The target is a helix-turn-helix transcriptional regulator.

Target sequence: MARSSARSARVRAHGGSEAAAHVGHRTETHAPGFPGTPLGGWDGALVPEERGRTRGPEPDCPVEVALAAVAGRWTTLVLRELMHAPYSFGELSERLPALSAKVLTERLRQLEEQRLVARDRLPGFPARTRYRLTPGGQALRPLLAELYRTGAAIAAAREEGAAAGAVAVREGDVAES

Starting binder sequence: HEEEEESEEEEELREYRLTQKYKRRAMRLLERGMSEEEAFDKTAKHLDEHVSDMDAKGDYLMVFYDALEEYKARQ

The two are predicted to dock like this:
Amino acid sequence: MARSSARSARVRAHGGSEAAAHVGHRTETHAPGFPGTPLGGWDGALVPEERGRTRGPEPDCPVEVALAAVAGRWTTLVLRELMHAPYSFGELSERLPALSAKVLTERLRQLEEQRLVARDRLPGFPARTRYRLTPGGQALRPLLAELYRTGAAIAAAREEGAAAGAVAVREGDVAES
Amino acid sequence: HEEEEESEEEEELREYRLTQKYKRRAMRLLERGMSEEEAFDKTAKHLDEHVSDMDAKGDYLMVFYDALEEYKARQ
Repeated sequence: MARSSARSARVRAHGGSEAAAHVGHRTETHAPGFPGTPLGGWDGALVPEERGRTRGPEPDCPVEVALAAVAGRWTTLVLRELMHAPYSFGELSERLPALSAKVLTERLRQLEEQRLVARDRLPGFPARTRYRLTPGGQALRPLLAELYRTGAAIAAAREEGAAAGAVAVREGDVAES
Repeated sequence: HEEEEESEEEEELREYRLTQKYKRRAMRLLERGMSEEEAFDKTAKHLDEHVSDMDAKGDYLMVFYDALEEYKARQ
């Protein structure tokens, strides 16, 4: 007679707290915290505390800091240019000719407020200002590179999905005729 | 010697005066109830007419946003 021993273990009525931490795996019987909640998964470094999983994004969270640093359509392009060299406003405008003076000013202001860009005033008249990346701004270089690589991967995946969907639709159309 | 070469102190004072001129101009536009976009556009047009150097123009556009932040802080 095959007993439902596995069913009794799954039921885990009073062993719930005993078996909840120990529900079917020896590893799980030693896991701290909430039963069935994975600890240290793919996102362990991003969510170091369980409270981070249940609260909204906070401005001082490192992910939010990085998102704010690159927020705005032209921001990554301004940063990319400044990774080559310090530039004046006019030089940036020449390098990014589709970028209006208004948007360039707003982006430089935002980056300066975040202390990712600094102004160096050059001697002479009229006043000449160069914009350069701070060490914090330089820290964005790997993120910019990864944004490109990830965007390319997303685009490639979308192309494959669209091609697969188009084939399925055509086969359905043939079945209808 | 009516026109002598400017000293560093004289250049700094001239730059300070110009910065304050443009900051005050921006503040007046905002205090009249002009929207941020309208005030910026009017400031940019004025700079296009009076400042040929793009670097100086950029500096005074940054001063506009300094004035905007002060205006918002008073509200």

All structures and binding effects described here are computed estimates that still need to be confirmed by experiment.

## Candidate 1: G58Y and Y65H

If the binder is given G58Y and Y65H, both in helix 3, it will likely bind the target far worse. In the starting design, G58 grazes the target's F89, while Y65 lies against the target's T105 and E106 and hydrogen-bonds to E106. The mutant cannot be placed reliably on the target, so there are no new contacts to read. A tyrosine may not fit where glycine sat, or histidine may replace Y65 poorly, but the effects cannot be separated. The starting design remains the running best.

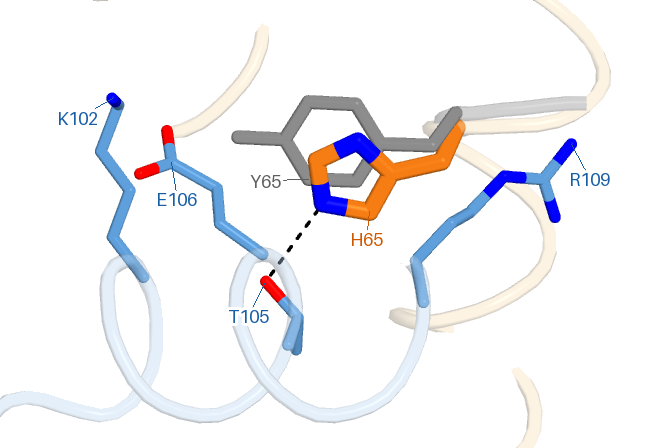
Y65H is shown with the old side chain in gray, the new one in orange, and target residues K102, T105, E106 and R109 in blue. These views use one predicted model apiece and draw its polar contacts as dashes; the text goes by what most predictions agree on, which may be fewer bonds.

## Candidate 2: Y65I

Predicted binding to the target under Y65I is preserved. Isoleucine keeps the contact with the target's T105 and leans on R109, but it cannot make tyrosine's hydrogen bond to E106. That bond appears dispensable, or else the new packing makes up for it. The mutation is not kept.

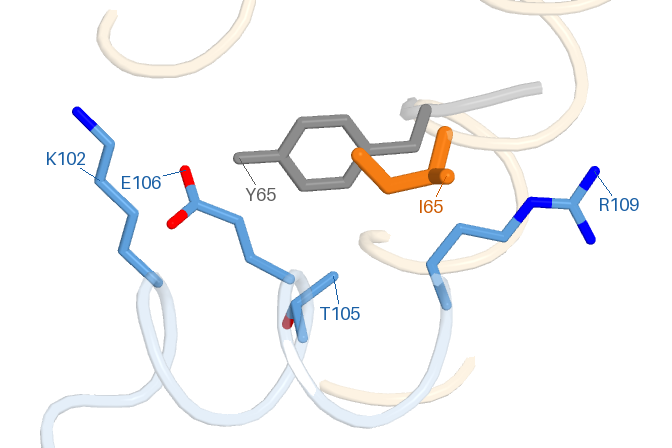
Y65I is shown with target residues K102, T105, E106 and R109.

## Candidate 3: E12N and Y16E

Swapped into the running best, E12N and Y16E boost predicted binding. Neither original helix 1 residue has a lasting contact with the target. Now N12 rests against the target's P123 and hydrogen-bonds to the backbone of G124, while E16 just reaches the target's R121. Elsewhere, binder E15 gains a hydrogen bond to the backbone of target A127, and binder E37 a salt bridge with target K102.

Unlike a charged glutamate, asparagine can donate a side-chain hydrogen bond, which may suit an exposed backbone. Still, the mutations arrive together, so neither can claim the gain alone. Both are carried forward.

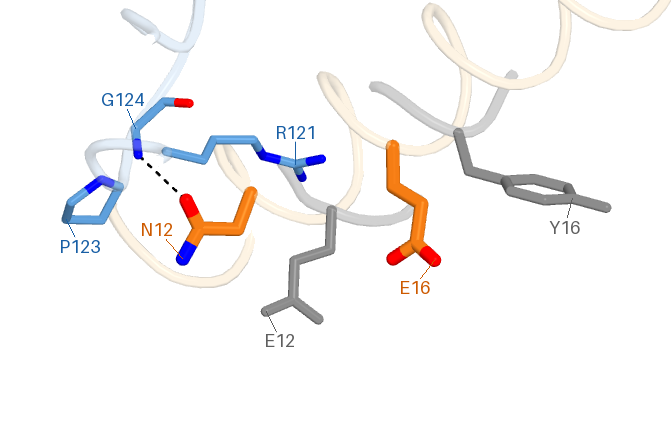
E12N and Y16E are shown with target residues R121, P123 and G124.

## Candidate 4: R14M

Following R14M in helix 1, the complex is predicted to be about equally stable. Arginine and methionine both lie against the target's F125. This suggests that the ring needs only a stretch of nonpolar side chain here, which both supply, and that the charge adds little. The running best keeps R14.

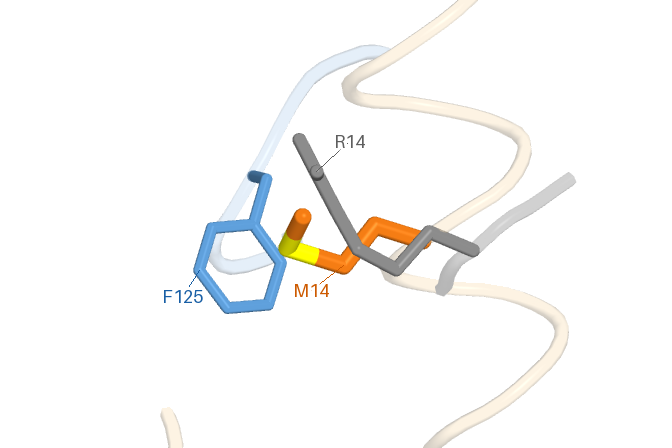
R14M is shown with target residue F125.

## Candidate 5: Y65W

If the binder is given Y65W, it will likely bind no differently. In the running best, Y65 sits against the target's T105 and R109. Tryptophan keeps both, extends to E106 and hydrogen-bonds to T105. Added contacts do not necessarily improve a prediction, and Y65 stays.

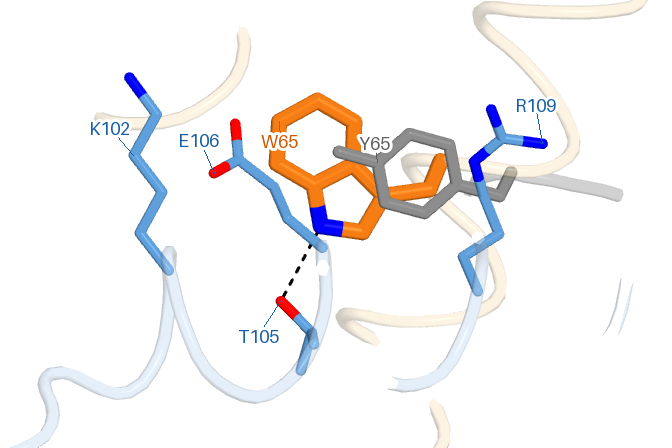
Y65W is shown with target residues K102, T105, E106 and R109.

## Candidate 6: E16G

Binding under E16G is expected to be preserved. Glycine gives up a glancing contact with the target's R121, and binder E15 loses its hydrogen bond to the backbone of target A127. The glutamate at 16 therefore seems unnecessary for the gain in candidate 3, although removing the tyrosine could still have mattered. E16 is retained.

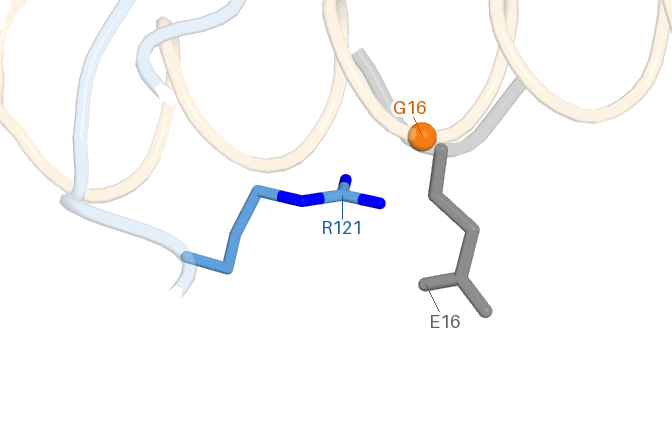
E16G is shown with target residue R121.

## Candidate 7: M62F

Swapped into the running best, M62F greatly boosts predicted binding. Methionine at this helix 3 position contacts the target's L108, R119 and Y131. Phenylalanine keeps these and adds T105 and R109, spanning a target helix and the neighboring strands. Binder helix 2 also gains packing, with F40 against target E106, and D41 and A44 against target K102. In exchange, binder E11 and N12 lose their hold on the target's P123 and G124 segment.

A broad, rigid ring plausibly fills this site better than a flexible methionine, meeting leucine, tyrosine and the nonpolar stems of the arginines. As the only mutation, M62F earns the credit, and it joins the running best.

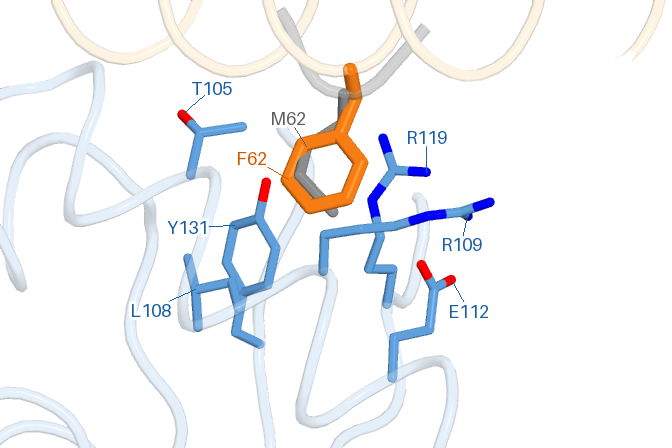
M62F is shown with target residues T105, L108, R109, E112, R119 and Y131.

## Candidate 8: T19M

Following T19M in helix 1, the modelled complex is about as stable as before. Threonine makes no persistent contact, and the longer methionine only brushes the target's R121, probably burying too little surface to matter. The mutation is not kept.

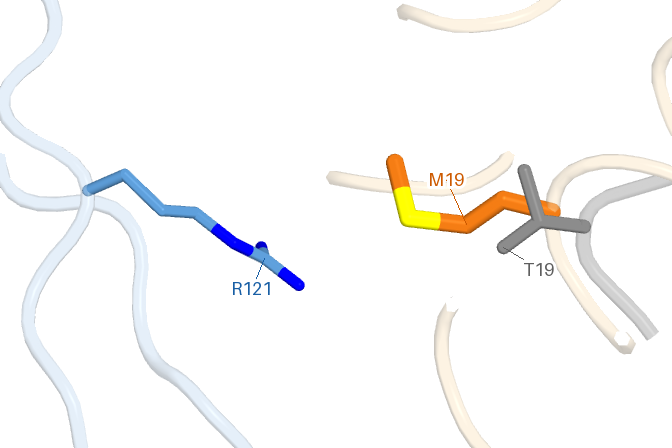
T19M is shown with target residue R121.

## Candidate 9: F40M and D48E

If the binder is given F40M and D48E in helix 2, it will likely bind about as well. F40 lies against the target's K102, T105 and E106, and methionine keeps all but E106. Binder D41 also stops packing against K102. E48 just reaches the target's A101, where D48 had no regular partner. These look like small changes at the edge of the site, and neither is carried forward.

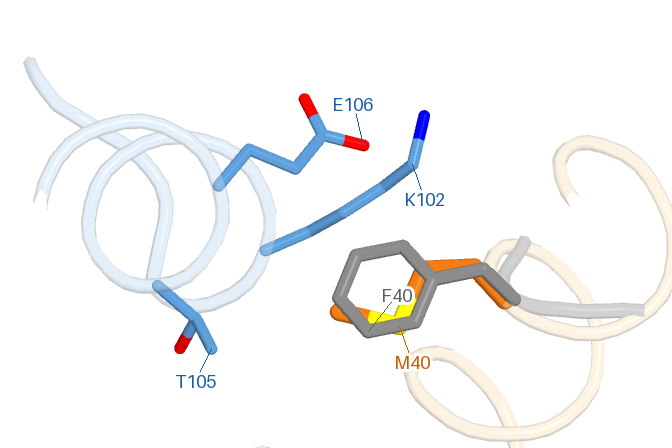
F40M is shown with target residues K102, T105 and E106.

## Candidate 10: H1N

Computed binding under H1N is preserved. The binder's first residue sits in a loop and has no lasting contact with the target as either histidine or asparagine, which fits the neutral result. H1 stays.

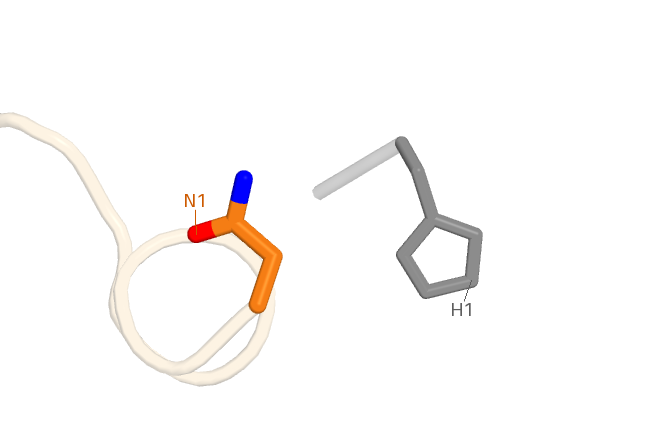
H1N is shown with the old binder laid onto the new pose and no target residue close enough to draw.

## Candidate 11: E11K

Swapped into the running best, E11K leaves predicted binding essentially unaltered. E11 in helix 1 rests against the target's F125, whereas lysine finds no stable partner. Since both the charge reversal and the lost contact are tolerated, this position probably contributes little. The mutation is not kept.

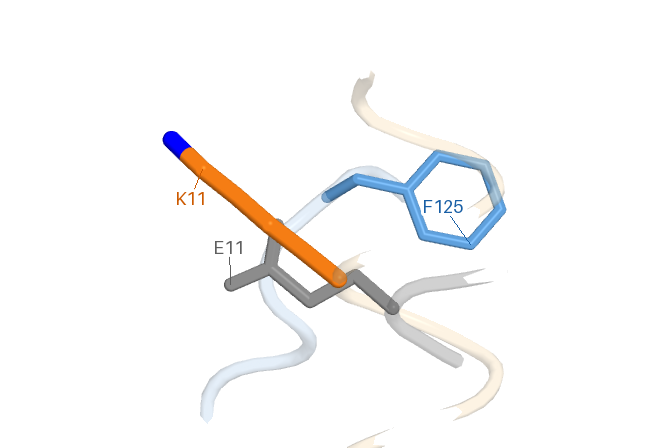
E11K is shown with target residue F125.

## Candidate 12: L13V and T19M

Following L13V and T19M in helix 1, the complex is expected to be about equally stable. Neither leucine nor valine at 13 engages the target, and M19 again skims the target's R121. Binder N12 gains a hydrogen bond to the backbone of target A127, and binder E15 settles against target P126, without evident benefit. The running best is unchanged.

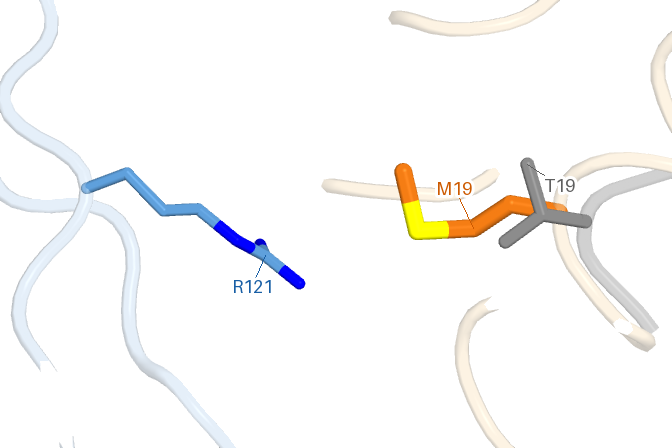
T19M is shown with target residue R121.

## Candidate 13: E15P and F62W

If the binder is given E15P and F62W, it will likely bind much as before. Proline removes a faint contact between helix 1 and the target's R121. Tryptophan keeps every partner of F62 and adds the target's E112. Binder D59 gains a salt bridge with target R119, while binder D55 loses one with target R128 and binder E11 leaves target F125.

The site around position 62 appears to have room for a larger ring. Proline tends to disturb helices, however, so a cost at 15 could mask a benefit at 62, or both could be neutral. Neither is kept.

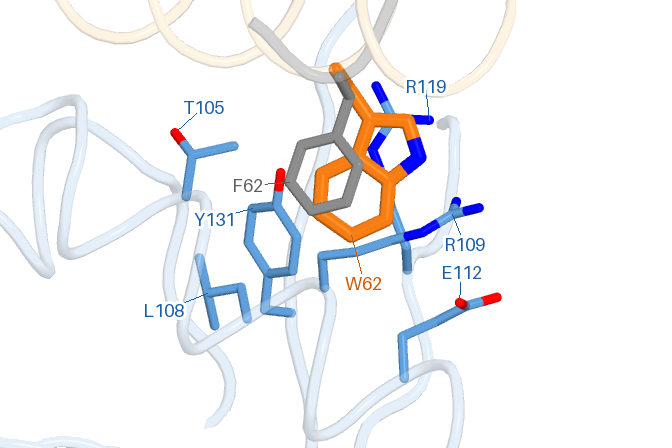
F62W is shown with target residues T105, L108, R109, E112, R119 and Y131.

## Candidate 14: F40M

Predicted binding under F40M alone is preserved. As in candidate 9, methionine holds the target's K102 and T105 but not E106, and binder D41 loses its packing against K102. The earlier result therefore does not seem to depend on compensation by D48E. F40 stays.

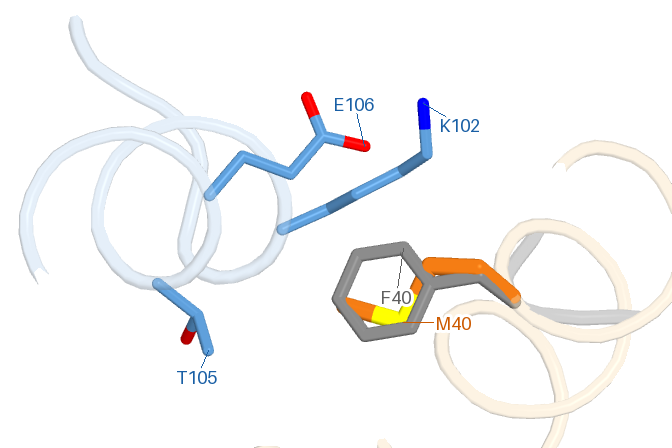
F40M is shown with target residues K102, T105 and E106.

## Candidate 15: A26S and F40L

Swapped into the running best, A26S and F40L do not appreciably alter modelled binding. Position 26 in helix 1 has no regular target contact before or after. Leucine at 40 keeps the target's K102 and E106 and gives up T105. Taken with F40M, this suggests that a sizable nonpolar side chain is enough here, with or without a ring. Neither mutation is adopted.

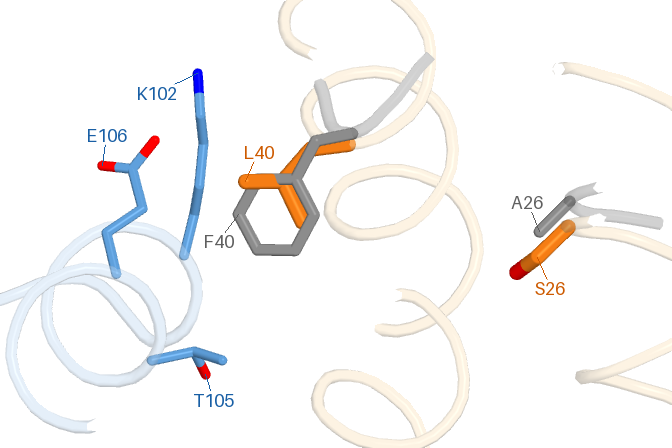
F40L and A26S are shown with target residues K102, T105 and E106.

## Candidate 16: D41S

Following D41S in helix 2, the predicted stability of the complex is about the same. Aspartate lies against the target's K102 and forms a salt bridge with it, whereas serine hardly reaches it. Surface salt bridges often yield little because both charges must shed water to pair, and that may apply here. D41 is retained.

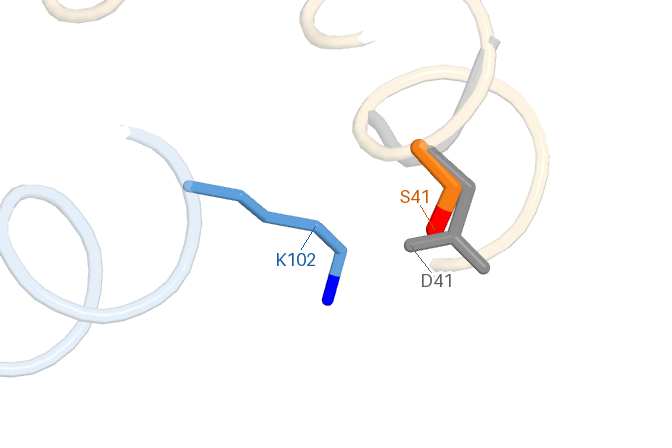
D41S is shown with target residue K102.

## Candidate 17: D53N

If the binder is given D53N, in the loop before helix 3, it will likely bind no differently. Aspartate has no lasting contact, and asparagine only grazes the target's P126. Elsewhere, binder R14 replaces E11 against target F125, and binder N12 regains its hydrogen bond to the backbone of target G124. Binder D55 loses its salt bridge with target R128 as binder D59 gains one with target R119. These exchanges may roughly cancel, and the mutation is not kept.

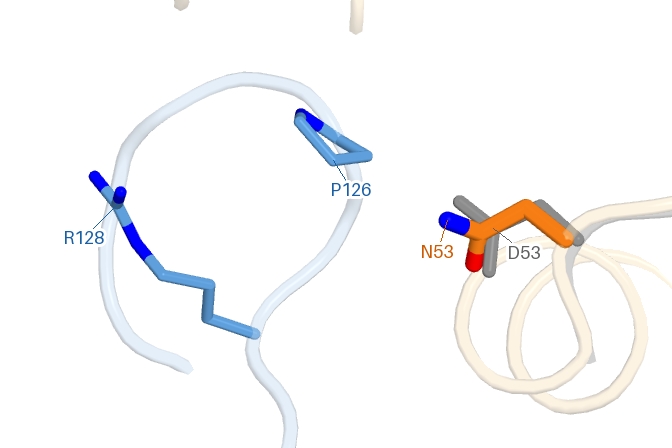
D53N is shown with target residues P126 and R128.

## Candidate 18: E8G and F40L

Binding under E8G and F40L is predicted to be preserved. Glycine in helix 1 loses most of the contact E8 made with the target's F125, and L40 again keeps the target's K102 and E106 without T105. Among other shifts, binder E9 takes up F125 and binder E11 moves to target P126, so neighbors may be covering for the missing side chain. Neither mutation is carried forward.

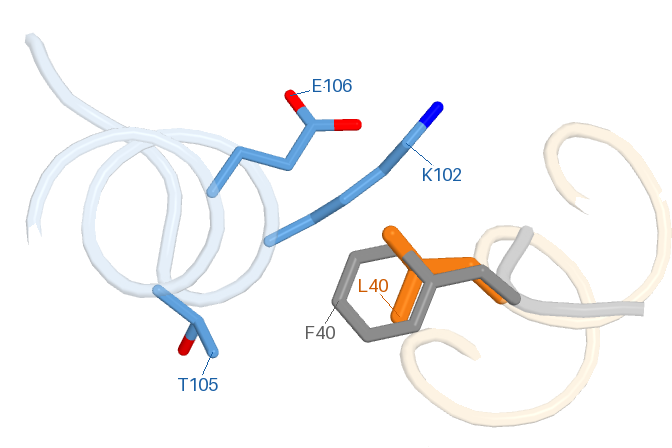
F40L is shown with target residues K102, T105 and E106.

## The final design

The overall best is candidate 7, which carries E12N, Y16E and M62F. It is predicted to bind far better than the starting design, and its interface is modelled with confidence.

Final binder sequence: HEEEEESEEEENLREERLTQKYKRRAMRLLERGMSEEEAFDKTAKHLDEHVSDMDAKGDYLFVFYDALEEYKARQ

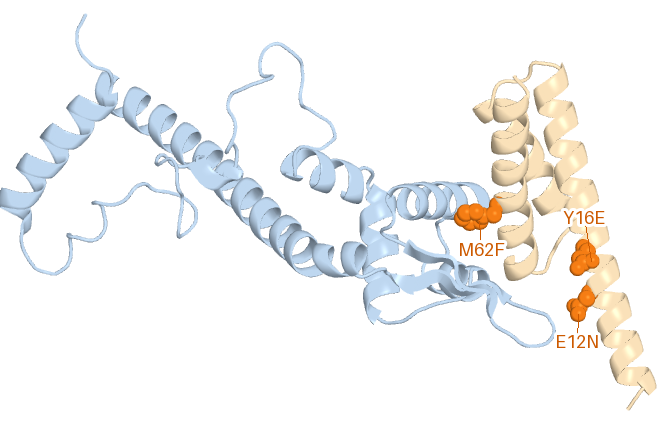
The whole final complex is shown with the target in pale blue, the binder in pale orange, and the side chains that differ from the start as orange spheres.

## What this target wants from a binder

Above all, the predictions favor an aromatic ring at binder position 62, set among the target's T105, L108, R109, R119 and Y131. Phenylalanine does far better than methionine, and tryptophan appears to fit, although it is tested only alongside E15P. Helix 3 supplies further packing, with M54 on target F89, K57 on target A101, L61 on target A101 and T105, and Y65 on target T105 and R109. Position 65 accepts tyrosine, isoleucine or tryptophan, so a bulky, largely nonpolar side chain seems sufficient.

Around this core, the final model pairs acidic binder residues with target arginines: D55 with R128, D59 with R121 and E69 with R109. D55 also hydrogen-bonds to the target's S88 and the backbone of F89 and G90, and D59 to the target's T129. These binder positions are never mutated, so their value is inferred from the structure alone.

The flanks are more forgiving. In helix 2, position 40 can meet the target's K102 with phenylalanine, methionine or leucine, and the salt bridge from position 41 appears optional. In helix 1, the predictions favor E12N and Y16E as a pair, although neither residue holds a firm contact in the final model, and further changes near the target's F125 and R121 bring no gain. The combination to avoid is G58Y with Y65H. Since position 65 tolerates other replacements, crowding at 58 is a plausible cause, but an unproven one.